Side-chain swaps in a nanobody modelled against a putative polygalacturonase inhibitor

The target was putative polygalacturonase inhibitor 1 from commelinids, possibly a single domain of it, with the sequence: MTKIDLSWNELEFDMTRVVFPRRLTKLDLSHNRIRGRVSKSLMDLNQLKDLNLTYNQLCGEIPTGRAMVSHGAECYLHNKCLCGTPLPPCHKASRS

The starting nanobody, numbered sequentially along the chain, was: QVQLVESGGGLVQAGGSLRLSCAASGFTFDIFAVGWYRQAPGKEREFVAAIFGLDGSTYYADSVKGRFTISRDNAKNTVYLQMNSLKPEDTAVYYCAVGFETDDSPTSGFFYWGQGTQVTVSS

A model of the two together, with the target as the first chain:
């Protein structure tokens, strides 16, 4: 029964190393200014039914794994530079 | 929507005690990290204490260990800082902050800060 909805709050932080509760069933962080990479902690959230990370500043390769793919591509859209399954593959990484 | 309101500050003599409160609205504290920071005039904001929602672990700056205790009351959606044996150098504006727990640092995931409450310790 753990649900997080912090959408539309102009939040700004680096998500890369965030640890989410394992019993999380909903995570909506959409429409903020969250930066960094999609946290690998999401791979461990076996009870997560609803994920929405759209409209943020996230960048980099989405952690590989069945859990990340199961939410579909649409929950990752409208970010700065996300790539990797379920989104199109990362091409040659830019430096600077 | 998200608000943090600090209270409990004031003027106290050295050796005295105060209890600061940080009440949240718009979300619940129980899964987030909550911390206290302070800023004295002319100094940078410094870490004081934090409590993490995932396992309830607490962390303290060396300067306050043994004197300050952070705690949480999830039913009241409030975090407390009990400050005992106060010294003049504890004088500062104390800020409450909330964020996600991270796996590399107890302080790196804070995304929202309160207005602050003044604590003044006179000699």
């Amino acid at each position: 029964m753990t649900k997080i909805d912090l959408s539309w709050n102009e939040l700004e932080f680096d998500m890369t190393r965030v640890v989410f509760p394992r019993r999380l069933t909903k995570l909506d962080l959409s429409h903020n200014r969250i930066r960094g990479r999609v946290s690998k902690s999401l791979m461990d959230l076996n009870q997560l039914k609803d994920l929405n990370l759209t409209y943020n500043q996230l960048c980099g390769e989405i952690p590989t794994g069945r859990a990340m793919v199961s939410h579909g591509a649409e929950c990752y859209l409208h970010n700065k530079c996300l790539c990797g399954t379920p989104l199109p593959p990362c091409h040659k990484a830019s430096r600077s | 929507q998200v608000q943090l309101v600090e209270s409990g500050g004031g003027l106290v003599q050295a050796g005295g005690s105060l209890r600061l409160s940080c009440a949240a609205s718009g979300f619940t504290f129980d899964i987030f990290a909550v911390g206290w920071y302070r800023q004295a005039p002319g100094k940078e904001r410094e870490f004081v204490a934090a409590i993490f929602g995932l396992d309830g672990s607490t962390y303290y700056a060396d300067s306050v260990k043994g004197r300050f205790t952070i705690s949480r009351d999830n039913a009241k959606n409030t975090v407390y800082l009990q400050m005992n044996s106060l010294k003049p150098e504890d004088t500062a504006v104390y800020y409450c902050a909330v964020g996600f727990e991270t796996d590399d640092s107890p302080t790196s995931g804070f995304f929202y800060w309160g207005q602050g409450t003044q604590v003044t310790v006179s000699s």

All structures and binding outcomes described here were computed by a prediction model, and none was measured in the laboratory.

The first step was T102D, in the nanobody's CDR3 loop, and computed binding went down sharply. Thr102 had rested against target Arg17 and Val18, whereas the aspartate variant could not be placed reliably. A nearby arginine might seem to invite an acid, but binder Asp103 and Asp104 already formed salt bridges with it. Another negative charge probably crowded them and suited the valine poorly.

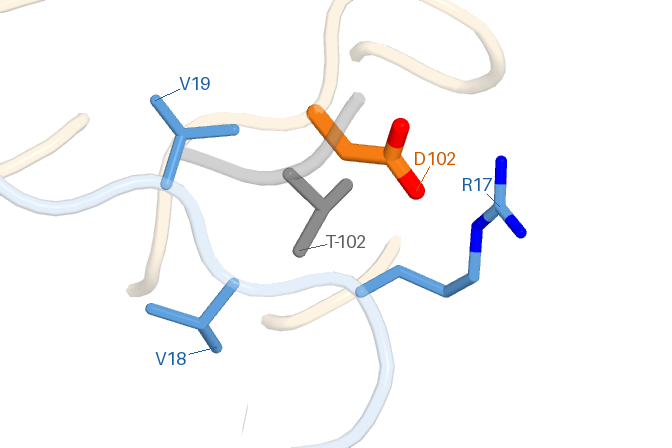
T102D overlaid on the earlier pose near Arg17, Val18 and Val19, with the old side chain gray, the new one orange and target residues blue. Only one of the repeated predictions is pictured each time, with dashes for its possible hydrogen bonds; the discussion ignores those that don't recur across predictions.

With F111P, also in CDR3, predicted affinity fell far below that of the baseline, the best design so far. Phe111 had covered target Leu6, Leu11 and Phe13, a hydrophobic patch formed by loop residues. The model found no convincing arrangement with proline, which presumably could not reach across this patch and may also have bent the backbone.

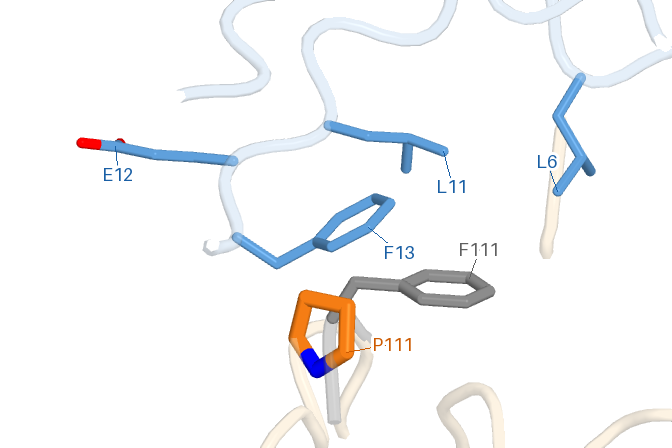
F111P superimposed on the earlier pose, beside target Leu6, Leu11, Glu12 and Phe13.

F111Y likewise left the nanobody much less likely to bind, by the model. Tyrosine retains the ring that had met Leu6, Leu11 and Phe13, yet the binding geometry became uncertain. Aromatic character alone was evidently insufficient, perhaps because the added hydroxyl lacked room or a hydrogen-bond partner.

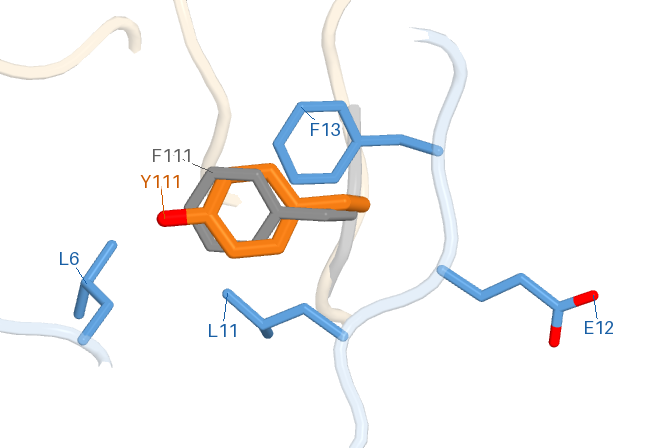
F111Y with target Leu6, Leu11, Glu12 and Phe13.

The CDR3 swap F100G came out far behind in the prediction. Phe100 had nestled among target Leu6, Phe13, Val18 and Phe20, and with glycine no dependable complex emerged. Removing the side chain probably left this hydrophobic cluster unfilled while making the binder loop more flexible.

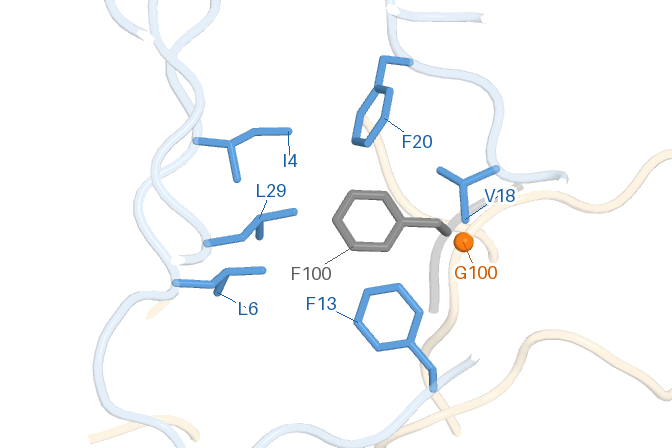
F100G laid over the earlier pose, among target Ile4, Leu6, Phe13, Val18, Phe20 and Leu29.

In CDR1, I31F left computed binding essentially unchanged. Ile31 had touched Thr2 and Ile4 on a target strand. Phenylalanine kept Thr2 but exchanged Ile4 for Pro21, while binder Phe32 picked up Ile4. The contacts seemed to have been redistributed without net gain, and the starting design remained the baseline.

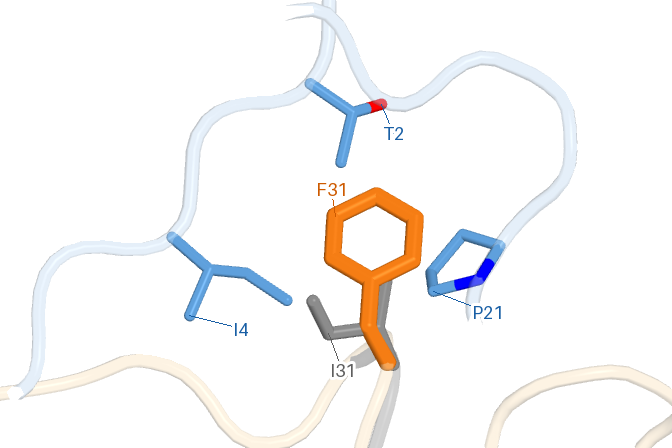
I31F near target Thr2, Ile4 and Pro21.

Predicted affinity fell steeply with E101P in CDR3. Glu101 had made a hydrogen bond from its backbone to that of target Val19, and the proline variant had no trustworthy placement. Proline lacks an amide hydrogen and restricts backbone angles, either of which could have disrupted this pairing.

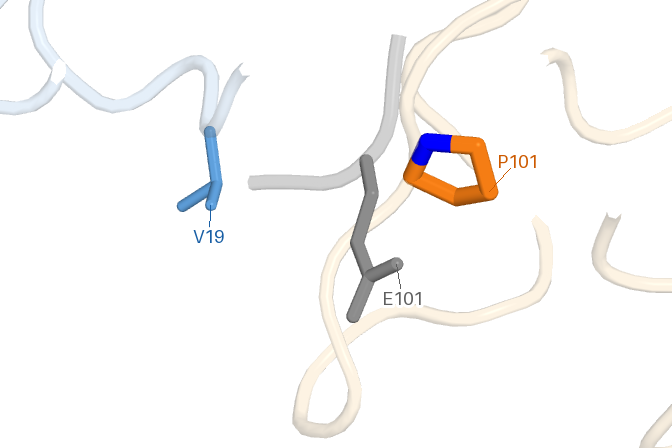
E101P beside target Val19.

L54F, in CDR2, was about level with the baseline by the score. Leu54 had leaned on target Pro21, and the larger ring extended to Val19 and Phe20 as well. The site accommodated either hydrophobic residue, but broader contact brought no predicted benefit, and leucine stayed.

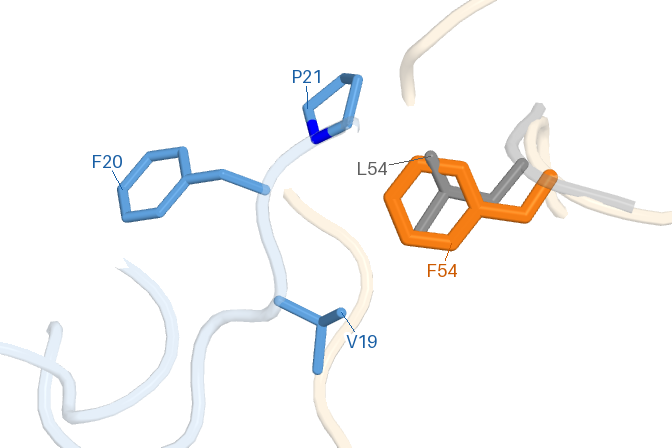
L54F with target Val19, Phe20 and Pro21.

F100Y sent computed binding down by a wide margin. Whereas phenylalanine had fitted against Leu6, Phe13, Val18 and Phe20, tyrosine left the model unsure of the complex. Burying a hydroxyl among nonpolar side chains costs its hydrogen bonds to water, a plausible penalty in this cluster.

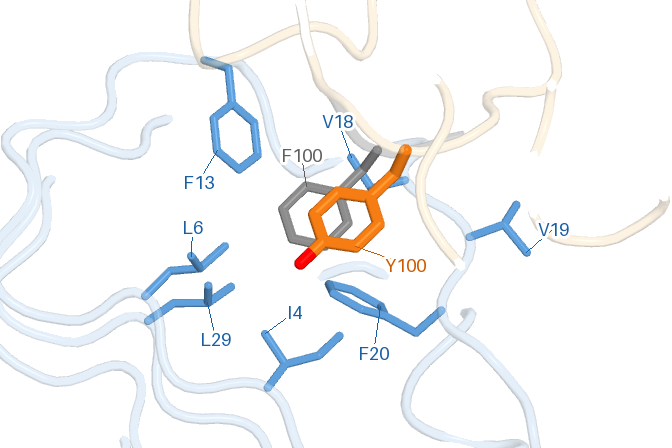
F100Y among target Ile4, Leu6, Phe13, Val18, Val19, Phe20 and Leu29.

The F100L variant was plainly inferior by the score. Leucine held on to target Phe13 and Val18 but lost Leu6 and Phe20, and binder Phe111 also parted from Leu6. The loss was milder than with glycine or tyrosine, suggesting that a nonpolar side chain preserved part of the fit, while filling the site required phenylalanine's size and shape.

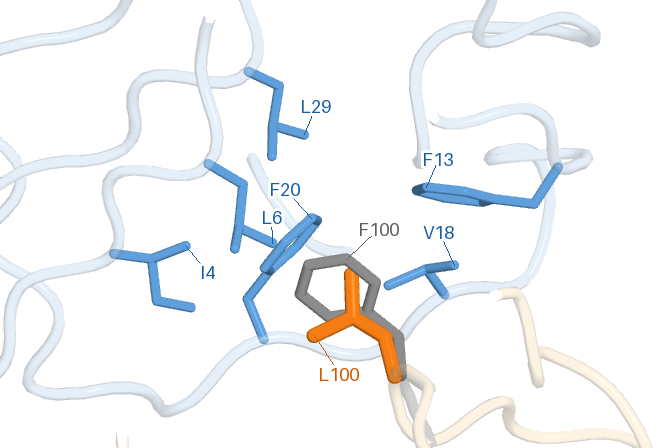
F100L among target Ile4, Leu6, Phe13, Val18, Phe20 and Leu29.

With G53V in CDR2, predicted affinity rose, and the variant became the baseline. Neither glycine nor valine made persistent contact with the target, so the contacts did not explain the gain. Valine may have steadied the loop that carries Leu54 by limiting backbone freedom.

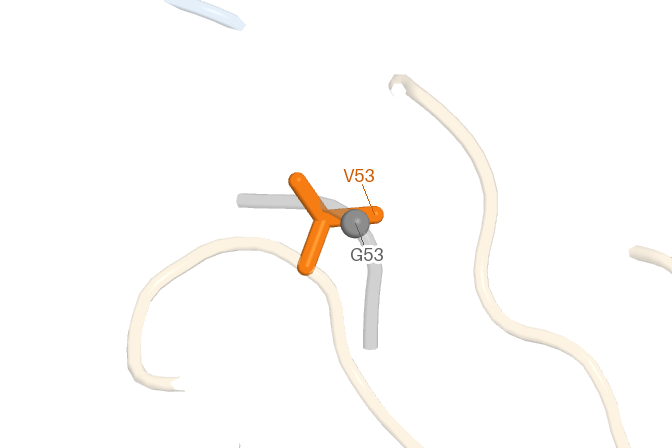
G53V, with no target residue close enough to be shown.

The CDR1 swap F32L came out ahead in the prediction and was kept alongside Val53. Leucine touched target Leu6, as phenylalanine had. Elsewhere, binder framework residue Val2 gained a backbone hydrogen bond to target Asn9, while Ile31 lost Thr2 and Phe111 lost Leu6. The smaller hydrophobic side chain may have let the nanobody settle slightly differently, in a way that outweighed those losses.

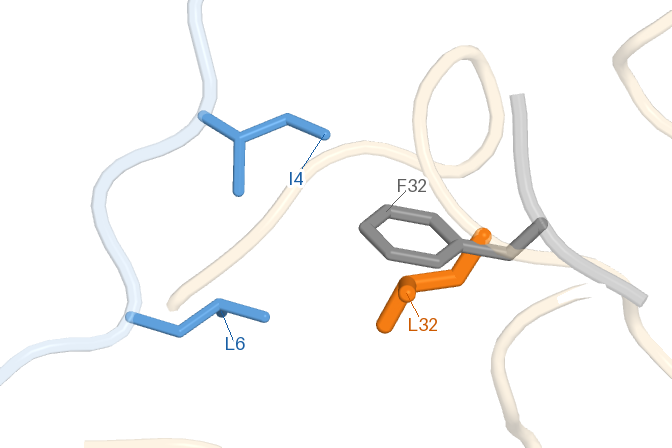
F32L next to target Ile4 and Leu6.

I31F was then repeated on this baseline, and computed binding went down. Phenylalanine again reached target Thr2 and Pro21 in place of Ile4, and binder Leu32 lost its contact with Leu6. Earlier, Phe32 had taken over Ile4, a compensation that Leu32 did not provide. This may explain why a once neutral swap had become costly, and Ile31 was retained.

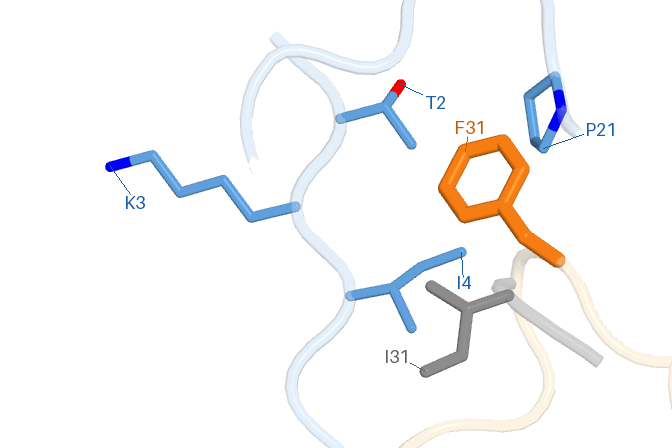
I31F near target Thr2, Lys3, Ile4 and Pro21.

F111D made the nanobody far less likely to bind, by the model. Phe111 had by now been resting on target Leu11 and Phe13, and with aspartate the complex was poorly defined. A short, charged side chain was presumably a poor cover for these nonpolar residues, and target Glu12 nearby may have repelled it.

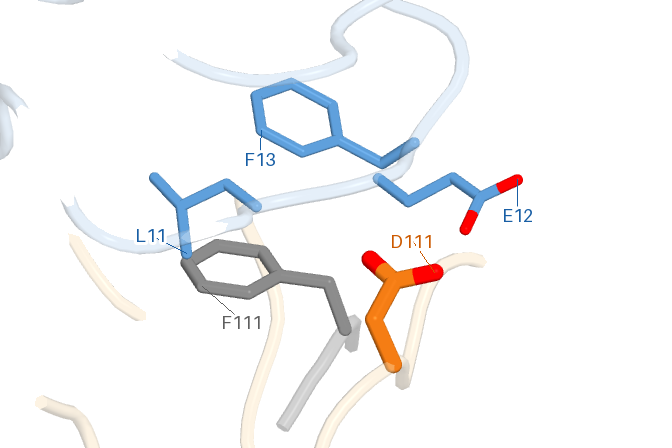
F111D with target Leu11, Glu12 and Phe13.

A33K, in CDR1, was superior by the score and joined Val53 and Leu32 in the baseline. Neither alanine nor lysine engaged the target consistently, leaving the gain unexplained by contacts. An effect on the nanobody's own loops or its overall charge was possible.

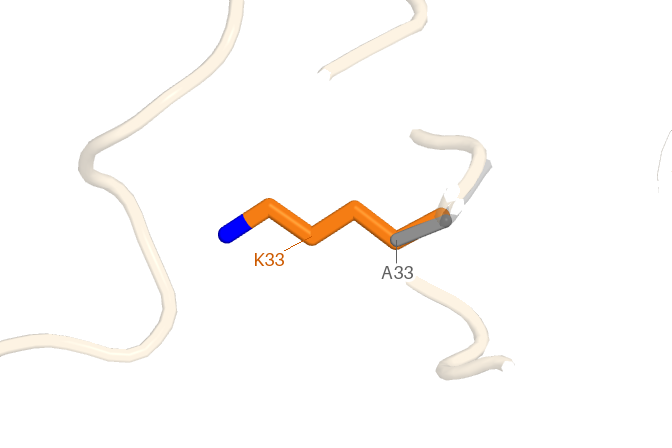
A33K, with no target residue within drawing range.

For E101F, predicted affinity fell heavily. The backbone hydrogen bond to target Val19 survived, and the ring added contact with that residue. However, binder Val2 lost its hydrogen bond to Asn9, Leu32 left Leu6, and Asp103 no longer lay snugly against Arg17. The bulky ring appeared to gain a local contact at the expense of the wider fit.

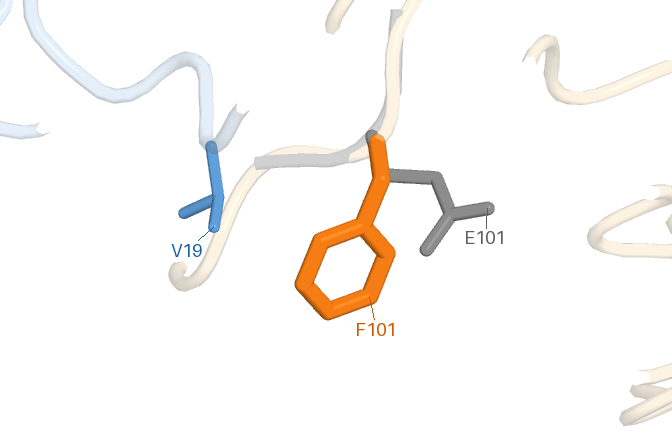
E101F beside target Val19.

The F111K variant finished far behind the baseline in the prediction. The ring's contacts with target Leu11 and Phe13 gave way to an unreliable placement, even though acidic Glu12 and Asp14 lay nearby on the target. Taken with proline, tyrosine and aspartate, this suggested that the patch needed a large, wholly nonpolar side chain.

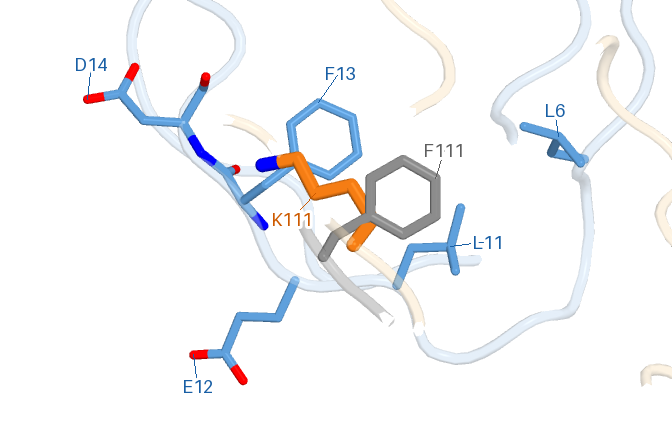
F111K overlaid on the earlier pose, near target Leu6, Leu11, Glu12, Phe13 and Asp14.

Computed binding went down greatly with E101Y. Tyrosine preserved the backbone bond to target Val19 and lay against that residue, and binder Ile31 gained Pro21. Meanwhile Leu32 lost Leu6, Leu54 lost Pro21, and the salt bridge from Asp104 to target Arg17 broke. Since both aromatic variants kept the backbone bond, that bond alone was not enough. Glutamate's flexibility or charge, absent from all three replacements, probably mattered too.

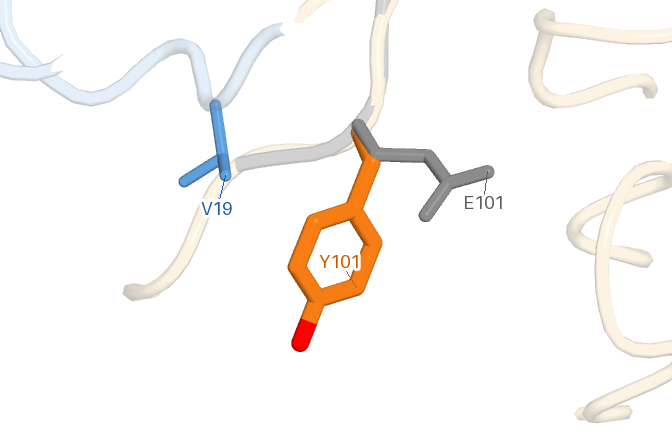
E101Y beside target Val19.

L32D was markedly inferior by the score. Leucine had sat against target Leu6, but aspartate only grazed Val19 and the nanobody shifted on the target. Binder Phe29 moved onto Leu6, while the Val2 hydrogen bond to Asn9 disappeared, as did the contacts of Ile31 with Ile4 and Leu54 with Pro21. Placing a charge against Leu6 was probably costly enough to displace the binder.

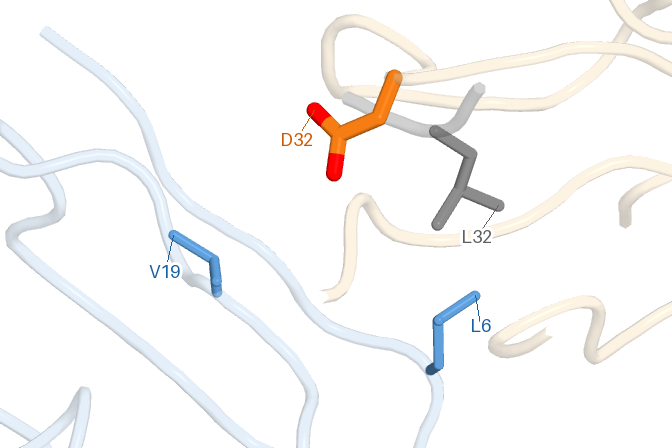
L32D with target Leu6 and Val19.

The best design overall therefore carried G53V, F32L and A33K. Its predicted affinity was far above that of the starting nanobody, and its interface was modelled with confidence. Its sequence was: QVQLVESGGGLVQAGGSLRLSCAASGFTFDILKVGWYRQAPGKEREFVAAIFVLDGSTYYADSVKGRFTISRDNAKNTVYLQMNSLKPEDTAVYYCAVGFETDDSPTSGFFYWGQGTQVTVSS

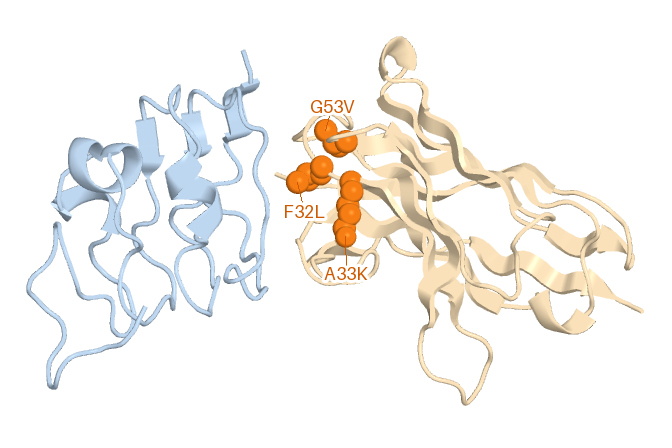
The final complex, with the target pale blue, the nanobody pale orange and the side chains that differ from the start as orange spheres.

Overall, the predictions favored a binder that covered the target's hydrophobic surface with closely fitting nonpolar side chains. Phenylalanine was preferred at binder position 100, where it finally touched target Ile4, Leu6, Phe13, Val18, Phe20 and Leu29, and at position 111, against Leu11 and Phe13. Beside this core, the model favored Leu32 against target Leu6 and Ile31 against Ile4, while position 54 accepted leucine or phenylalanine near Val19 and Pro21. Val53 and Lys33 helped without steady contact.

The favored design also paired the backbones of binder Glu101 and Asp103 with target Val19 and Arg17, with the uncharged Thr102 between them. Asp103 and Asp104 formed salt bridges to Arg17, and Val2 hydrogen-bonded to Asn9, although these three binder positions were never varied. The predictions argued against hydroxyls or smaller residues at 100 and 111, charge at 111, aspartate at 32 or 102, proline or aromatic rings at 101, and phenylalanine at 31 alongside Leu32.